Target, a MarR family winged helix-turn-helix transcriptional regulator from Gammaproteobacteria: MTAFHYSPSLLEQIGDVCTQVNLSYAVFAKNHQMNANELAIFYTLWTQEQATQKYIADKYHLAKQTINTLCKRFEVDGLITSIISQNDKREKIISLTDKGKAFAKPIIETLLNLEQKIIDEFGGERMLLLLKEMQDLQTLMANHLEQ
Starting design, a nanobody numbered sequentially from its first residue: DVQLVESGGGLVQAGGSLRVSCAASGRLFSDVHMGWFRQAPGKEREFVAAIQPEQDFTYYADSVKGRFTISRDSAKNTVYLQMNSLKPEDTAVYYCAAFFDIRAARENKLDEALYWGQGTQVTVSS

Folding the sequences together gives this model.
């Protein structure tokens, strides 16, 4: 047999590994007394200073109601503020308050430092190649699975 | 690989205007900021401006607010810095950069840049 055949279990295994990566972030979040969705909000607001709720929901594939409920709670707790976008009155632009920055800084900077350590140990060029290959795979999967 | 290529630098008189551009080749994620740093002779490279390409939020150093405007053309994968009311202290090499963490960019944590351009010289004469 001169042709090689790779089974669909390779895509299932890639999916399983991606799930395990997300679970590692959920464990980090739990160790800091939050869930993965809450971590995603603080991570985004720390690294981008402001974001719309729509952007966060779309990026993390979360329901709009889920993000809105979390943001309302954080606003009551004085951790974020929100304003209505002048470009689209249906959009809320959220950002960290000074209290929110003090809360998020130790958590998010720890995470960013750990992420850098992982990249350094894995290898930056190796990580870039992995990223390229995953993007190509995603394009193929979208073309065939999302019709 | 992403490559950032600046253009549009030159010599201009004080009070004048200049537009520099940065073309990105390759694929940047929607949460990566593109922007500008500058380095005057004998000084450290410092943050100037950035734009978040998905949401179009913009960020400026205090020294350039009101005079500089950053914008993008998503069709050309290009970011522009319109520099008005130029002063001799704006003389520098202007570098395009890509950053994930905008706070790191604004704090001049230069080693956290994902990518750097080669730089373009802007000279403002009195």
């Amino acid at each position: 047999m001169t042709a090689f055949h790779y089974s669909p279990s390779l895509l299932e295994q890639i999916g399983d590994v991606c799930t395990q990566v997300n679970l590692s972030y959920a464990v980090f979040a739990k160790n800091h007394q939050m869930n993965a969705n809450e971590l995603a909000i603080f991570y985004t607001l720390w690294t981008q200073e402001q974001a719309t709720q729509k952007y966060i929901a779309d990026k993390y594939h979360l329901a709009k109601q889920t993000i809105n409920t979390l943001c309302k709670r954080f606003e009551v707790d004085g951790l974020i503020t929100s304003i209505i976008s002048q470009n689209d009155k249906r959009e809320k632009i959220i950002s960290l308050t000074d209290k929110g920055k003090a809360f998020a800084k130790p958590i998010i900077e720890t995470l960013l430092n750990l992420e850098q350590k992982i990249i350094d140990e894995f290898g930056g060029e190796r990580m870039l190649l992995l990223l390229k290959e995953m993007q190509d795979l995603q394009t193929l999967m979208a073309n065939h699975l999302e019709q | 690989d992403v490559q950032l290529v600046e253009s549009g630098g030159g010599l201009v008189q004080a009070g004048g205007s200049l537009r520099v551009s940065c073309a990105a080749s390759g694929r940047l994620f929607s949460d990566v900021h593109m922007g500008w740093f500058r380095q005057a002779p004998g000084k450290e490279r410092e943050f100037v401006a950035a734009i978040q390409p998905e949401q179009d939020f913009t960020y400026y150093a205090d020294s350039v607010k009101g005079r500089f405007t950053i914008s993008r053309d998503s069709a050309k994968n290009t970011v522009y810095l319109q520099m008005n009311s130029l002063k001799p202290e704006d003389t520098a090499v202007y570098y395009c950069a890509a950053f994930f963490d905008i706070r790191a960019a604004r704090e001049n944590k230069l080693d956290e840049a994902l990518y750097w351009g080669q730089g373009t010289q802007v000279t403002v004469s009195s």

Every verdict on binding here rests on a computed estimate of the interface, and the structures are computed too; nothing was measured.

## F29Y

How would binding to the target shift if the binder took on F29Y? The baseline here is the starting design. Its Phe29 sits in CDR1 and packs on Leu131, in a helix of the target.

Prediction: Binding would probably not shift. Tyr29 is modelled with only a slight touch on the target's Gln135, and the packing on Leu131 is gone. Tyrosine keeps the aromatic ring and adds a polar hydroxyl, so the change is mild, which may be why so little is lost. The baseline stays as it is.

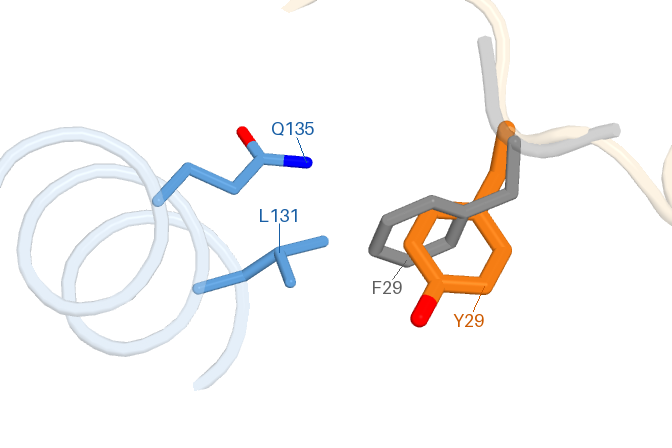
Close-up of F29Y, with the old side chain in gray, the new one in orange and the target's Leu131 and Gln135 in blue. These views use one predicted model apiece and draw its polar contacts as dashes; the text follows the consensus of the predictions, so the two can differ.

## F57Y with I102Y

Would the design carrying both F57Y and I102Y outcompete the baseline for the target? Phe57, in CDR2, packs on the target's Gln50, Ala51 and Ile93. Ile102, in CDR3, packs on Gln48 and Glu49, and its backbone hydrogen-bonds with the backbone of Thr47.

Prediction: No, plausibly it would lose, and by a wide margin. The model cannot place this binder on the target with any confidence, so there are no new contacts to read. One possibility is that the added bulk and polarity fit poorly where Phe57 and Ile102 were packed, but the two mutations came together and neither can be blamed alone. The baseline is unchanged.

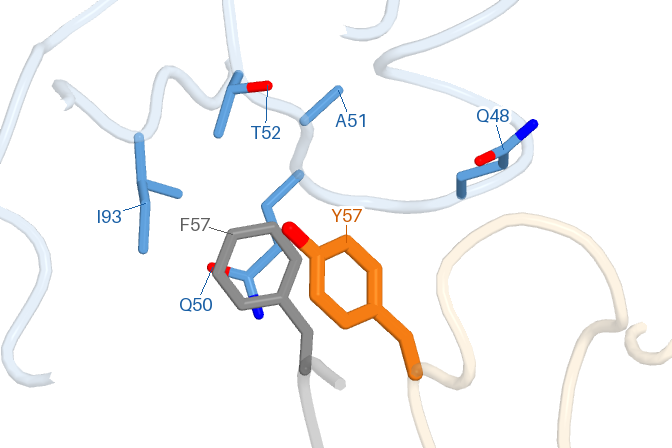
Close-up of F57Y, with the target's Gln48, Gln50, Ala51, Thr52 and Ile93.

## R103M

Is the R103M design a poorer binder of the target than the baseline? Arg103, in CDR3, packs on the target's Trp46 and Glu49, forms a salt bridge with Glu49, and hydrogen-bonds through its side chain to the backbone of Trp46. It also lies near Lys101, a like charge.

Prediction: Yes, a poorer binder. Met103 packs on the target's Thr47 instead, and Gln52 of the binder loses its contacts with Gln48. The likely reason is charge: methionine is about as long as arginine's aliphatic part but cannot pair with Glu49. Arg103 stays.

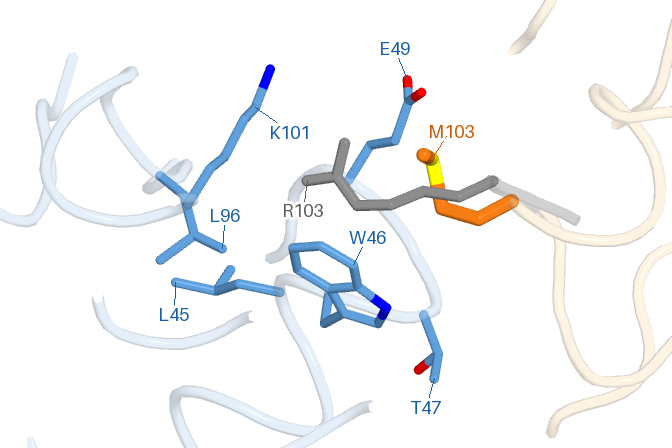
Close-up of R103M, with the target's Leu45, Trp46, Thr47, Glu49, Leu96 and Lys101.

## Y59A

How would binding to the target shift if the binder took on Y59A? Tyr59, in CDR2, packs on the target's Glu49, and its side chain hydrogen-bonds to the backbone of Gln48.

Prediction: It would probably not shift. Ala59 is left with a faint touch on Glu49, while the binder's Gln55 trades its hydrogen bond to Gln48 for one to Thr52. Alanine is too small to replace what tyrosine did, so the even result suggests that Tyr59 contributes little here. The baseline keeps Tyr59.

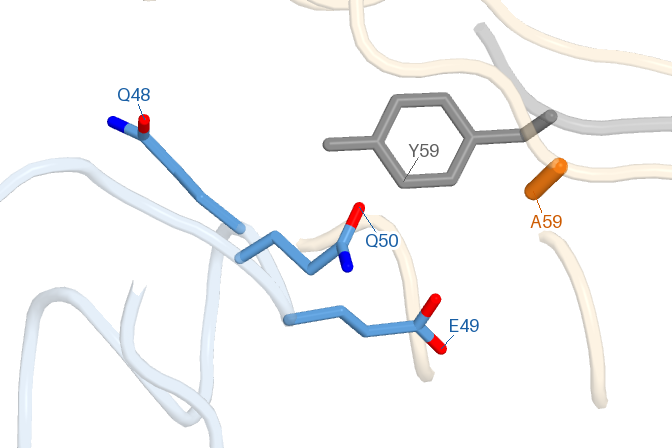
Close-up of Y59A, with the target's Gln48, Glu49 and Gln50.

## D101Y

Would the D101Y design outcompete the baseline for the target? Asp101, in CDR3, packs on the target's Thr47 and has no charged partner there.

Prediction: Yes, plausibly it would. Tyr101 still packs on Thr47, and it adds packing on the target's Tyr43 and a hydrogen bond to it. In CDR1, Phe29 also gains packing on Gln135. The likely reason is that a large aromatic side chain with a hydroxyl can use this patch in ways a short acidic one cannot. D101Y is carried forward, and the design that holds it becomes the baseline.

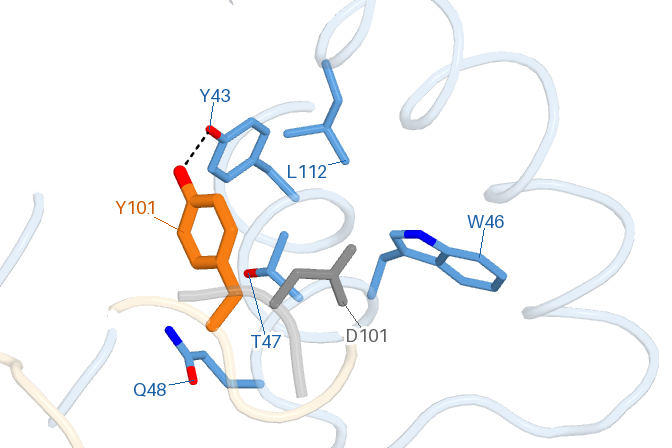
Close-up of D101Y, with the target's Tyr43, Trp46, Thr47, Gln48 and Leu112.

## F29Y with I102Y

Is the design with F29Y and I102Y a poorer binder of the target than the baseline? In the new baseline, Phe29 packs on the target's Leu128, Leu131, Lys132 and Gln135. Ile102 packs on Gln48 and Glu49, and its backbone hydrogen-bonds to Thr47 and Gln48.

Prediction: Yes, a poorer binder. Tyr29 keeps only Leu131 and Gln135. Tyr102 keeps its packing and the backbone bond with Thr47 but loses the one to Gln48. F29Y came out even when tried alone on the earlier baseline, so the bulkier Tyr102 is the likelier cause, though this pair does not isolate it. Neither mutation is kept.

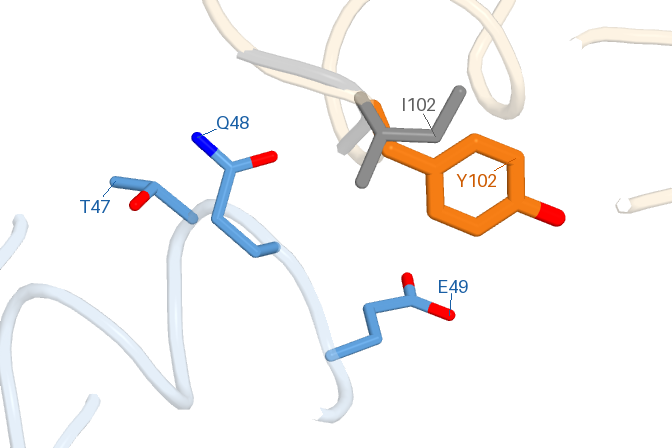
Close-up of I102Y, with the target's Thr47, Gln48 and Glu49.

## E54K

How would binding to the target shift if the binder took on E54K? Glu54, in CDR2, packs on the target's Tyr55 and lies close to Asp58, another acidic residue of the target.

Prediction: It would probably not shift. Lys54 only grazes Tyr55, and the backbone bond from Ile102 to the target's Gln48 is lost. Swapping negative for positive should ease the repulsion from Asp58, and that relief may offset the lost packing. The baseline keeps Glu54.

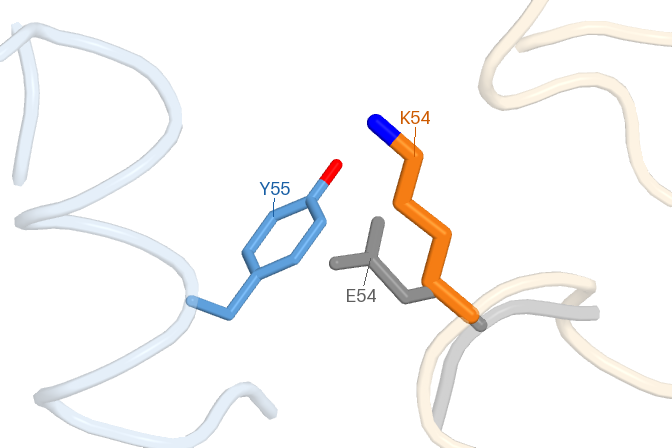
Close-up of E54K, with the target's Tyr55.

## S30Q with D31M

Would the design with S30Q and D31M outcompete the baseline for the target? Both positions are in CDR1. Ser30 makes slight contact with the target's Gln135, while Asp31 forms a salt bridge with Lys59 and a hydrogen bond to Tyr55.

Prediction: No, plausibly it would lose. Gln30 has no steady contact with the target, and Met31 only skims Leu131 and Gln135. Nearby, Phe29 loses its packing on Leu128, Leu131 and Gln135. Methionine carries no charge to pair with Lys59, which may contribute, but the two mutations are not separated. The baseline stands.

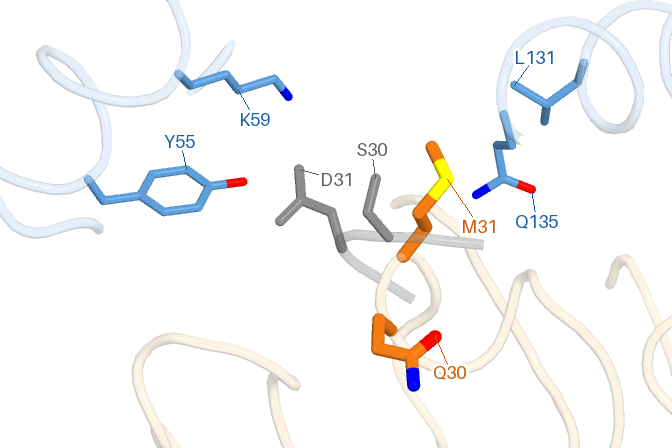
Close-up of S30Q and D31M, with the target's Tyr55, Lys59, Leu131 and Gln135.

## H33N with E112Y

Is the design with H33N and E112Y a poorer binder of the target than the baseline? His33, in CDR1, hydrogen-bonds to the target's Gln48. Glu112, late in CDR3, has no steady contact with the target.

Prediction: No, it is a better binder. Asn33 keeps the hydrogen bond to Gln48, as a smaller polar side chain can, and Tyr112 still makes no steady contact. Tyr59 gains packing on the target's Gln50, while Ile102 loses its backbone bond to Gln48. These contacts do not explain the gain, and the credit cannot be divided between the two mutations. Both are carried forward into the new baseline.

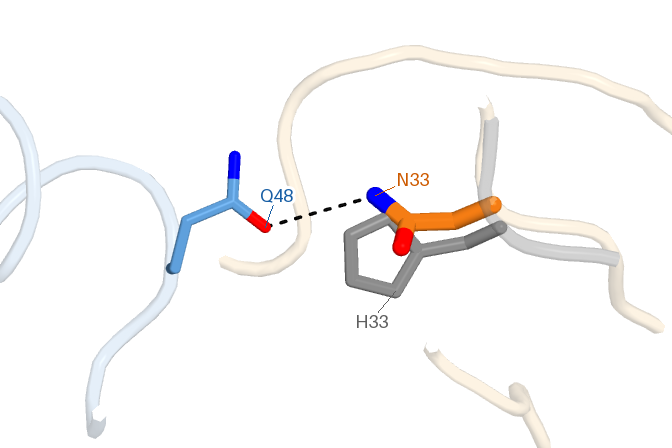
Close-up of H33N, with the target's Gln48.

## R106P

How would binding to the target shift if the binder took on R106P? Arg106, in CDR3, forms a salt bridge with the target's Glu49.

Prediction: It would likely weaken. Pro106 has no steady contact with the target. Elsewhere the contacts are reshuffled: Asn33 loses its hydrogen bond to Gln48, while Arg27 gains one to the backbone of Gln135. The plainest reason is that proline has no charge to offer Glu49. Arg106 stays in the baseline.

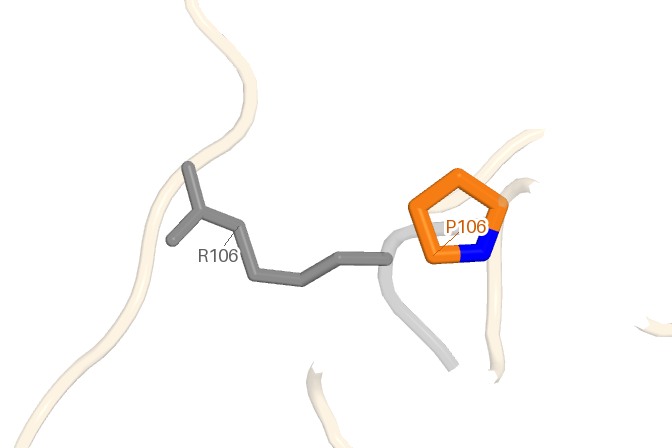
Close-up of R106P, with the old binder laid onto the new pose and no target residue close enough to be drawn.

## R103S

Would the R103S design outcompete the baseline for the target? In this baseline, Arg103 packs on the target's Trp46, Thr47 and Glu49. Its side chain hydrogen-bonds to the backbone of Trp46, and its own backbone bonds with that of Thr47.

Prediction: No, plausibly it would lose. Ser103 keeps the hydrogen bonds to this stretch of backbone and the packing on Thr47, but not the packing on Trp46 and Glu49. Serine is short and neutral, so reach and charge are probably what is missed. The baseline keeps Arg103.

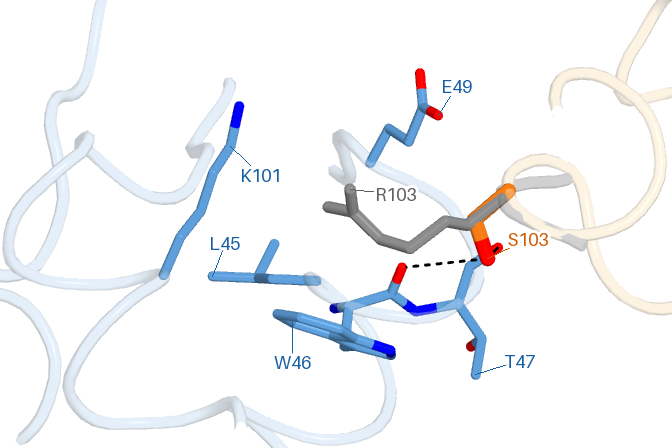
Close-up of R103S, with the target's Leu45, Trp46, Thr47, Glu49 and Lys101.

## D31N

Is the D31N design a poorer binder of the target than the baseline? Asp31, in CDR1, packs on the target's Tyr55 and forms a salt bridge with Lys59.

Prediction: No, an equivalent binder. Asn31 has no steady contact with the target, so both the packing and the salt bridge disappear at no predicted cost. Asparagine is nearly the same size as aspartate but neutral, which suggests that the charge at this position matters less than the contacts imply. The baseline keeps Asp31.

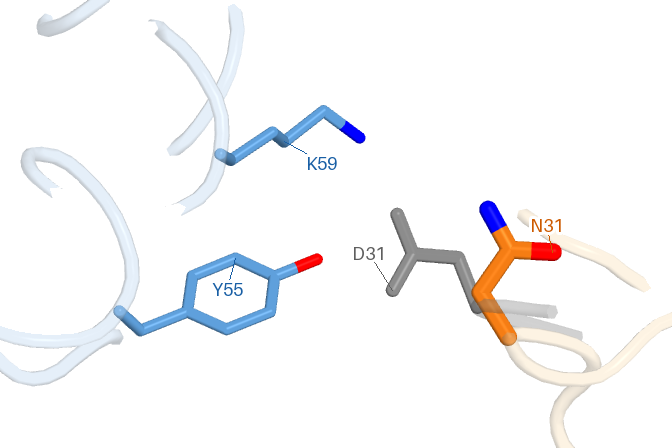
Close-up of D31N, with the target's Tyr55 and Lys59.

## D31Y

How would binding to the target shift if the binder took on D31Y? The residue replaced is again Asp31, with its packing on the target's Tyr55 and its salt bridge with Lys59.

Prediction: It would likely weaken. Tyr31 makes only glancing contact with the target's Gln135, and neighboring Phe29 loses its packing on Leu128. Since Asn31 also gave up the salt bridge and still came out even, the size of tyrosine is a likelier cause than the missing charge. The baseline is unchanged.

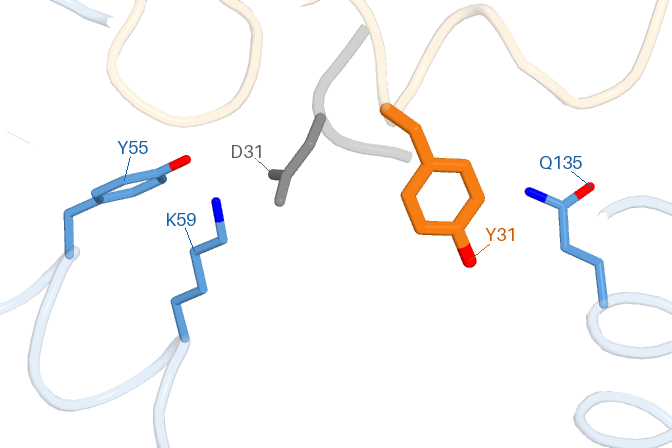
Close-up of D31Y, with the target's Tyr55, Lys59 and Gln135.

## R103N with R106S

Would the design with R103N and R106S outcompete the baseline for the target? Arg103 packs on the target's Trp46, Thr47 and Glu49 and hydrogen-bonds to the backbone of Trp46. Arg106 forms a salt bridge with Glu49.

Prediction: No, plausibly it would lose, and by a large margin. Asn103 keeps its hydrogen bonds and its packing on Thr47 and Glu49 but loses Trp46. Ser106 holds Glu49 by a hydrogen bond alone. Both positive charges near the acidic Glu49 are gone at once, which probably accounts for much of the drop, though the pair does not show how the loss divides. Both arginines stay.

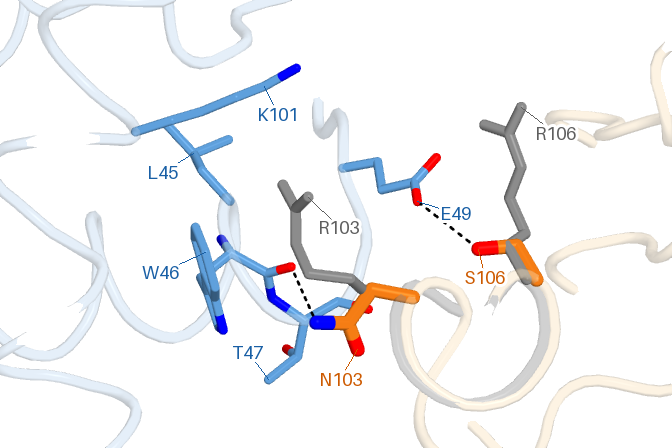
Close-up of R103N and R106S, with the target's Leu45, Trp46, Thr47, Glu49 and Lys101.

## S30D with Q55T

Is the design with S30D and Q55T a poorer binder of the target than the baseline? Ser30 makes slight contact with the target's Gln135. Gln55, in CDR2, packs on Ala51 and Tyr55 and hydrogen-bonds to both the side chain and the backbone of Thr52.

Prediction: No, an equivalent binder. Asp30 touches Gln135 as lightly as serine did, and Thr55 has no steady contact with the target. Gln52 of the binder gains a hydrogen bond to Gln48, which may make up for some of what the shorter Thr55 cannot reach. Neither mutation is adopted.

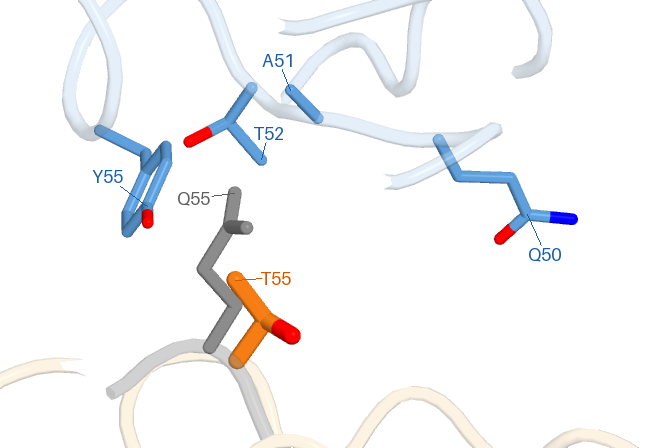
Close-up of Q55T, with the target's Gln50, Ala51, Thr52 and Tyr55.

## F57M with Y101D

How would binding to the target shift if the binder took on F57M and Y101D? Phe57 packs on the target's Gln50, Ala51 and Ile93. Tyr101 packs on Tyr43 and Thr47 and hydrogen-bonds to Tyr43; Y101D returns this position to its starting residue.

Prediction: It would likely weaken. Met57 packs on the same three residues as phenylalanine, whereas Asp101 keeps only Thr47. Losing the aromatic contact with Tyr43 is the likelier reason, in keeping with the gain predicted for D101Y alone, but a cost from Met57 cannot be excluded. The baseline keeps Phe57 and Tyr101.

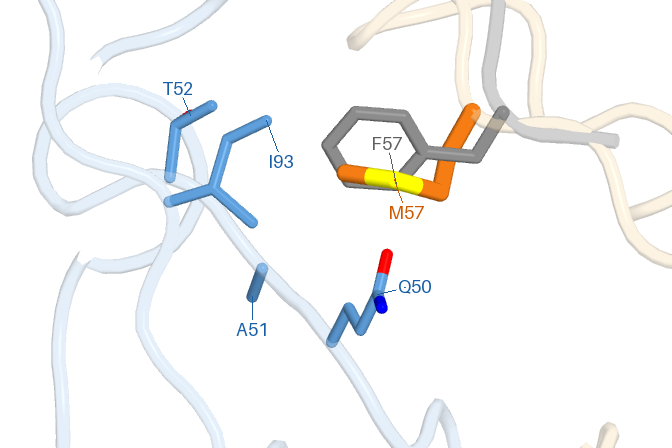
Close-up of F57M, with the target's Gln50, Ala51, Thr52 and Ile93.

## P53L

Would the P53L design outcompete the baseline for the target? Pro53, in CDR2, has no steady contact with the target.

Prediction: Yes, plausibly it would. Leu53 makes no steady contact either, and no other contact is seen to change, so the contacts do not explain the gain. Leucine leaves the backbone freer than proline does, and an indirect effect on the loop is possible, but nothing here shows it. P53L is carried forward, and its design becomes the baseline.

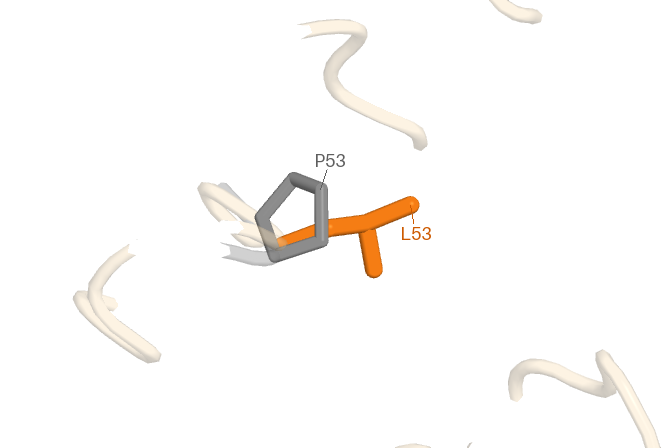
Close-up of P53L, with no target residue close enough to be drawn.

## F57E

Is the F57E design a poorer binder of the target than the baseline? Phe57 packs on the target's Gln50, Ala51 and Ile93.

Prediction: Yes, a poorer binder. Glu57 keeps packing on Ile93 and gains a hydrogen bond to the target's Asn87, but it gives up Gln50 and Ala51. Arg106 also loses its packing on Glu49. A charged side chain is probably a poor match for the nonpolar surface of Ala51 and Ile93. The baseline keeps Phe57.

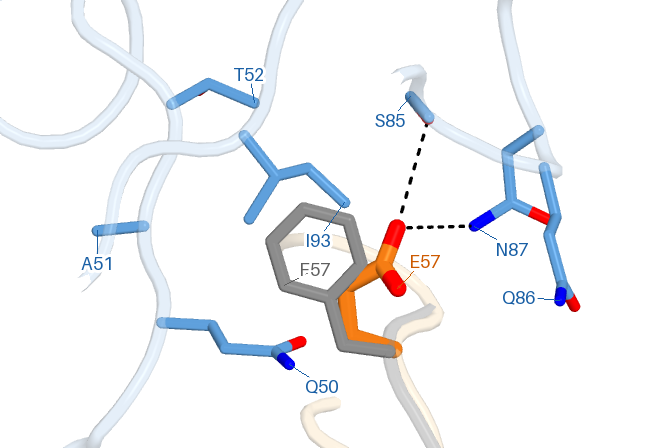
Close-up of F57E, with the target's Gln50, Ala51, Thr52, Ser85, Gln86, Asn87 and Ile93.

## The best design

The P53L design remains the best. It differs from the start by H33N, P53L, D101Y and E112Y, and it is predicted to bind far better than the start: DVQLVESGGGLVQAGGSLRVSCAASGRLFSDVNMGWFRQAPGKEREFVAAIQLEQDFTYYADSVKGRFTISRDSAKNTVYLQMNSLKPEDTAVYYCAAFFYIRAARENKLDYALYWGQGTQVTVSS

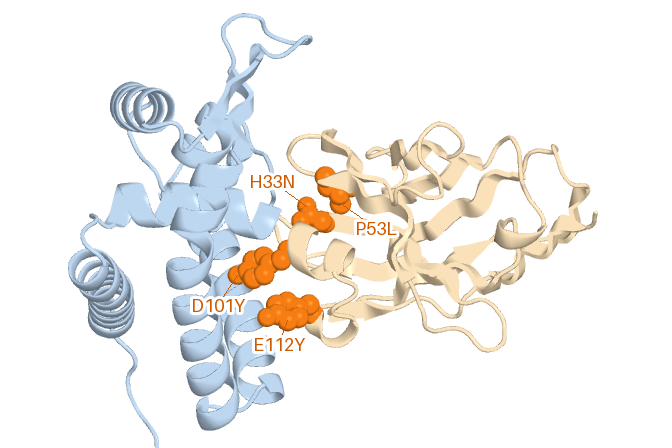
The whole final complex, with the target in pale blue, the binder in pale orange and the side chains that differ from the start as orange spheres.

## What does this target want from a binder?

The predictions favor long, positively charged side chains facing the target's Glu49. Arg103 is the clearest case, since methionine and serine each lose there alone. Arg106 loses to proline, and replacing both arginines together costs the most.

They favor a large aromatic residue at position 101, where tyrosine reaches the target's Tyr43 and Thr47. At 57 they favor phenylalanine against Gln50, Ala51 and Ile93. Glutamate is worse there on its own; tyrosine and methionine appear only in losing pairs, so their share is unsettled. Ile102 is best left alone, with the same doubt, because tyrosine there was tried only in company.

Position 31 favors a small polar residue: asparagine matches aspartate, tyrosine is worse, and methionine loses alongside S30Q. Positions 29, 54 and 59 look tolerant, as the single mutations F29Y, E54K and Y59A come out even.

Contacts are not the whole story. P53L helps without touching the target, and H33N with E112Y helps for reasons the contacts leave open. What to avoid is clearer: removing the arginines near Glu49, putting a charge at 57, or placing bulk at 31.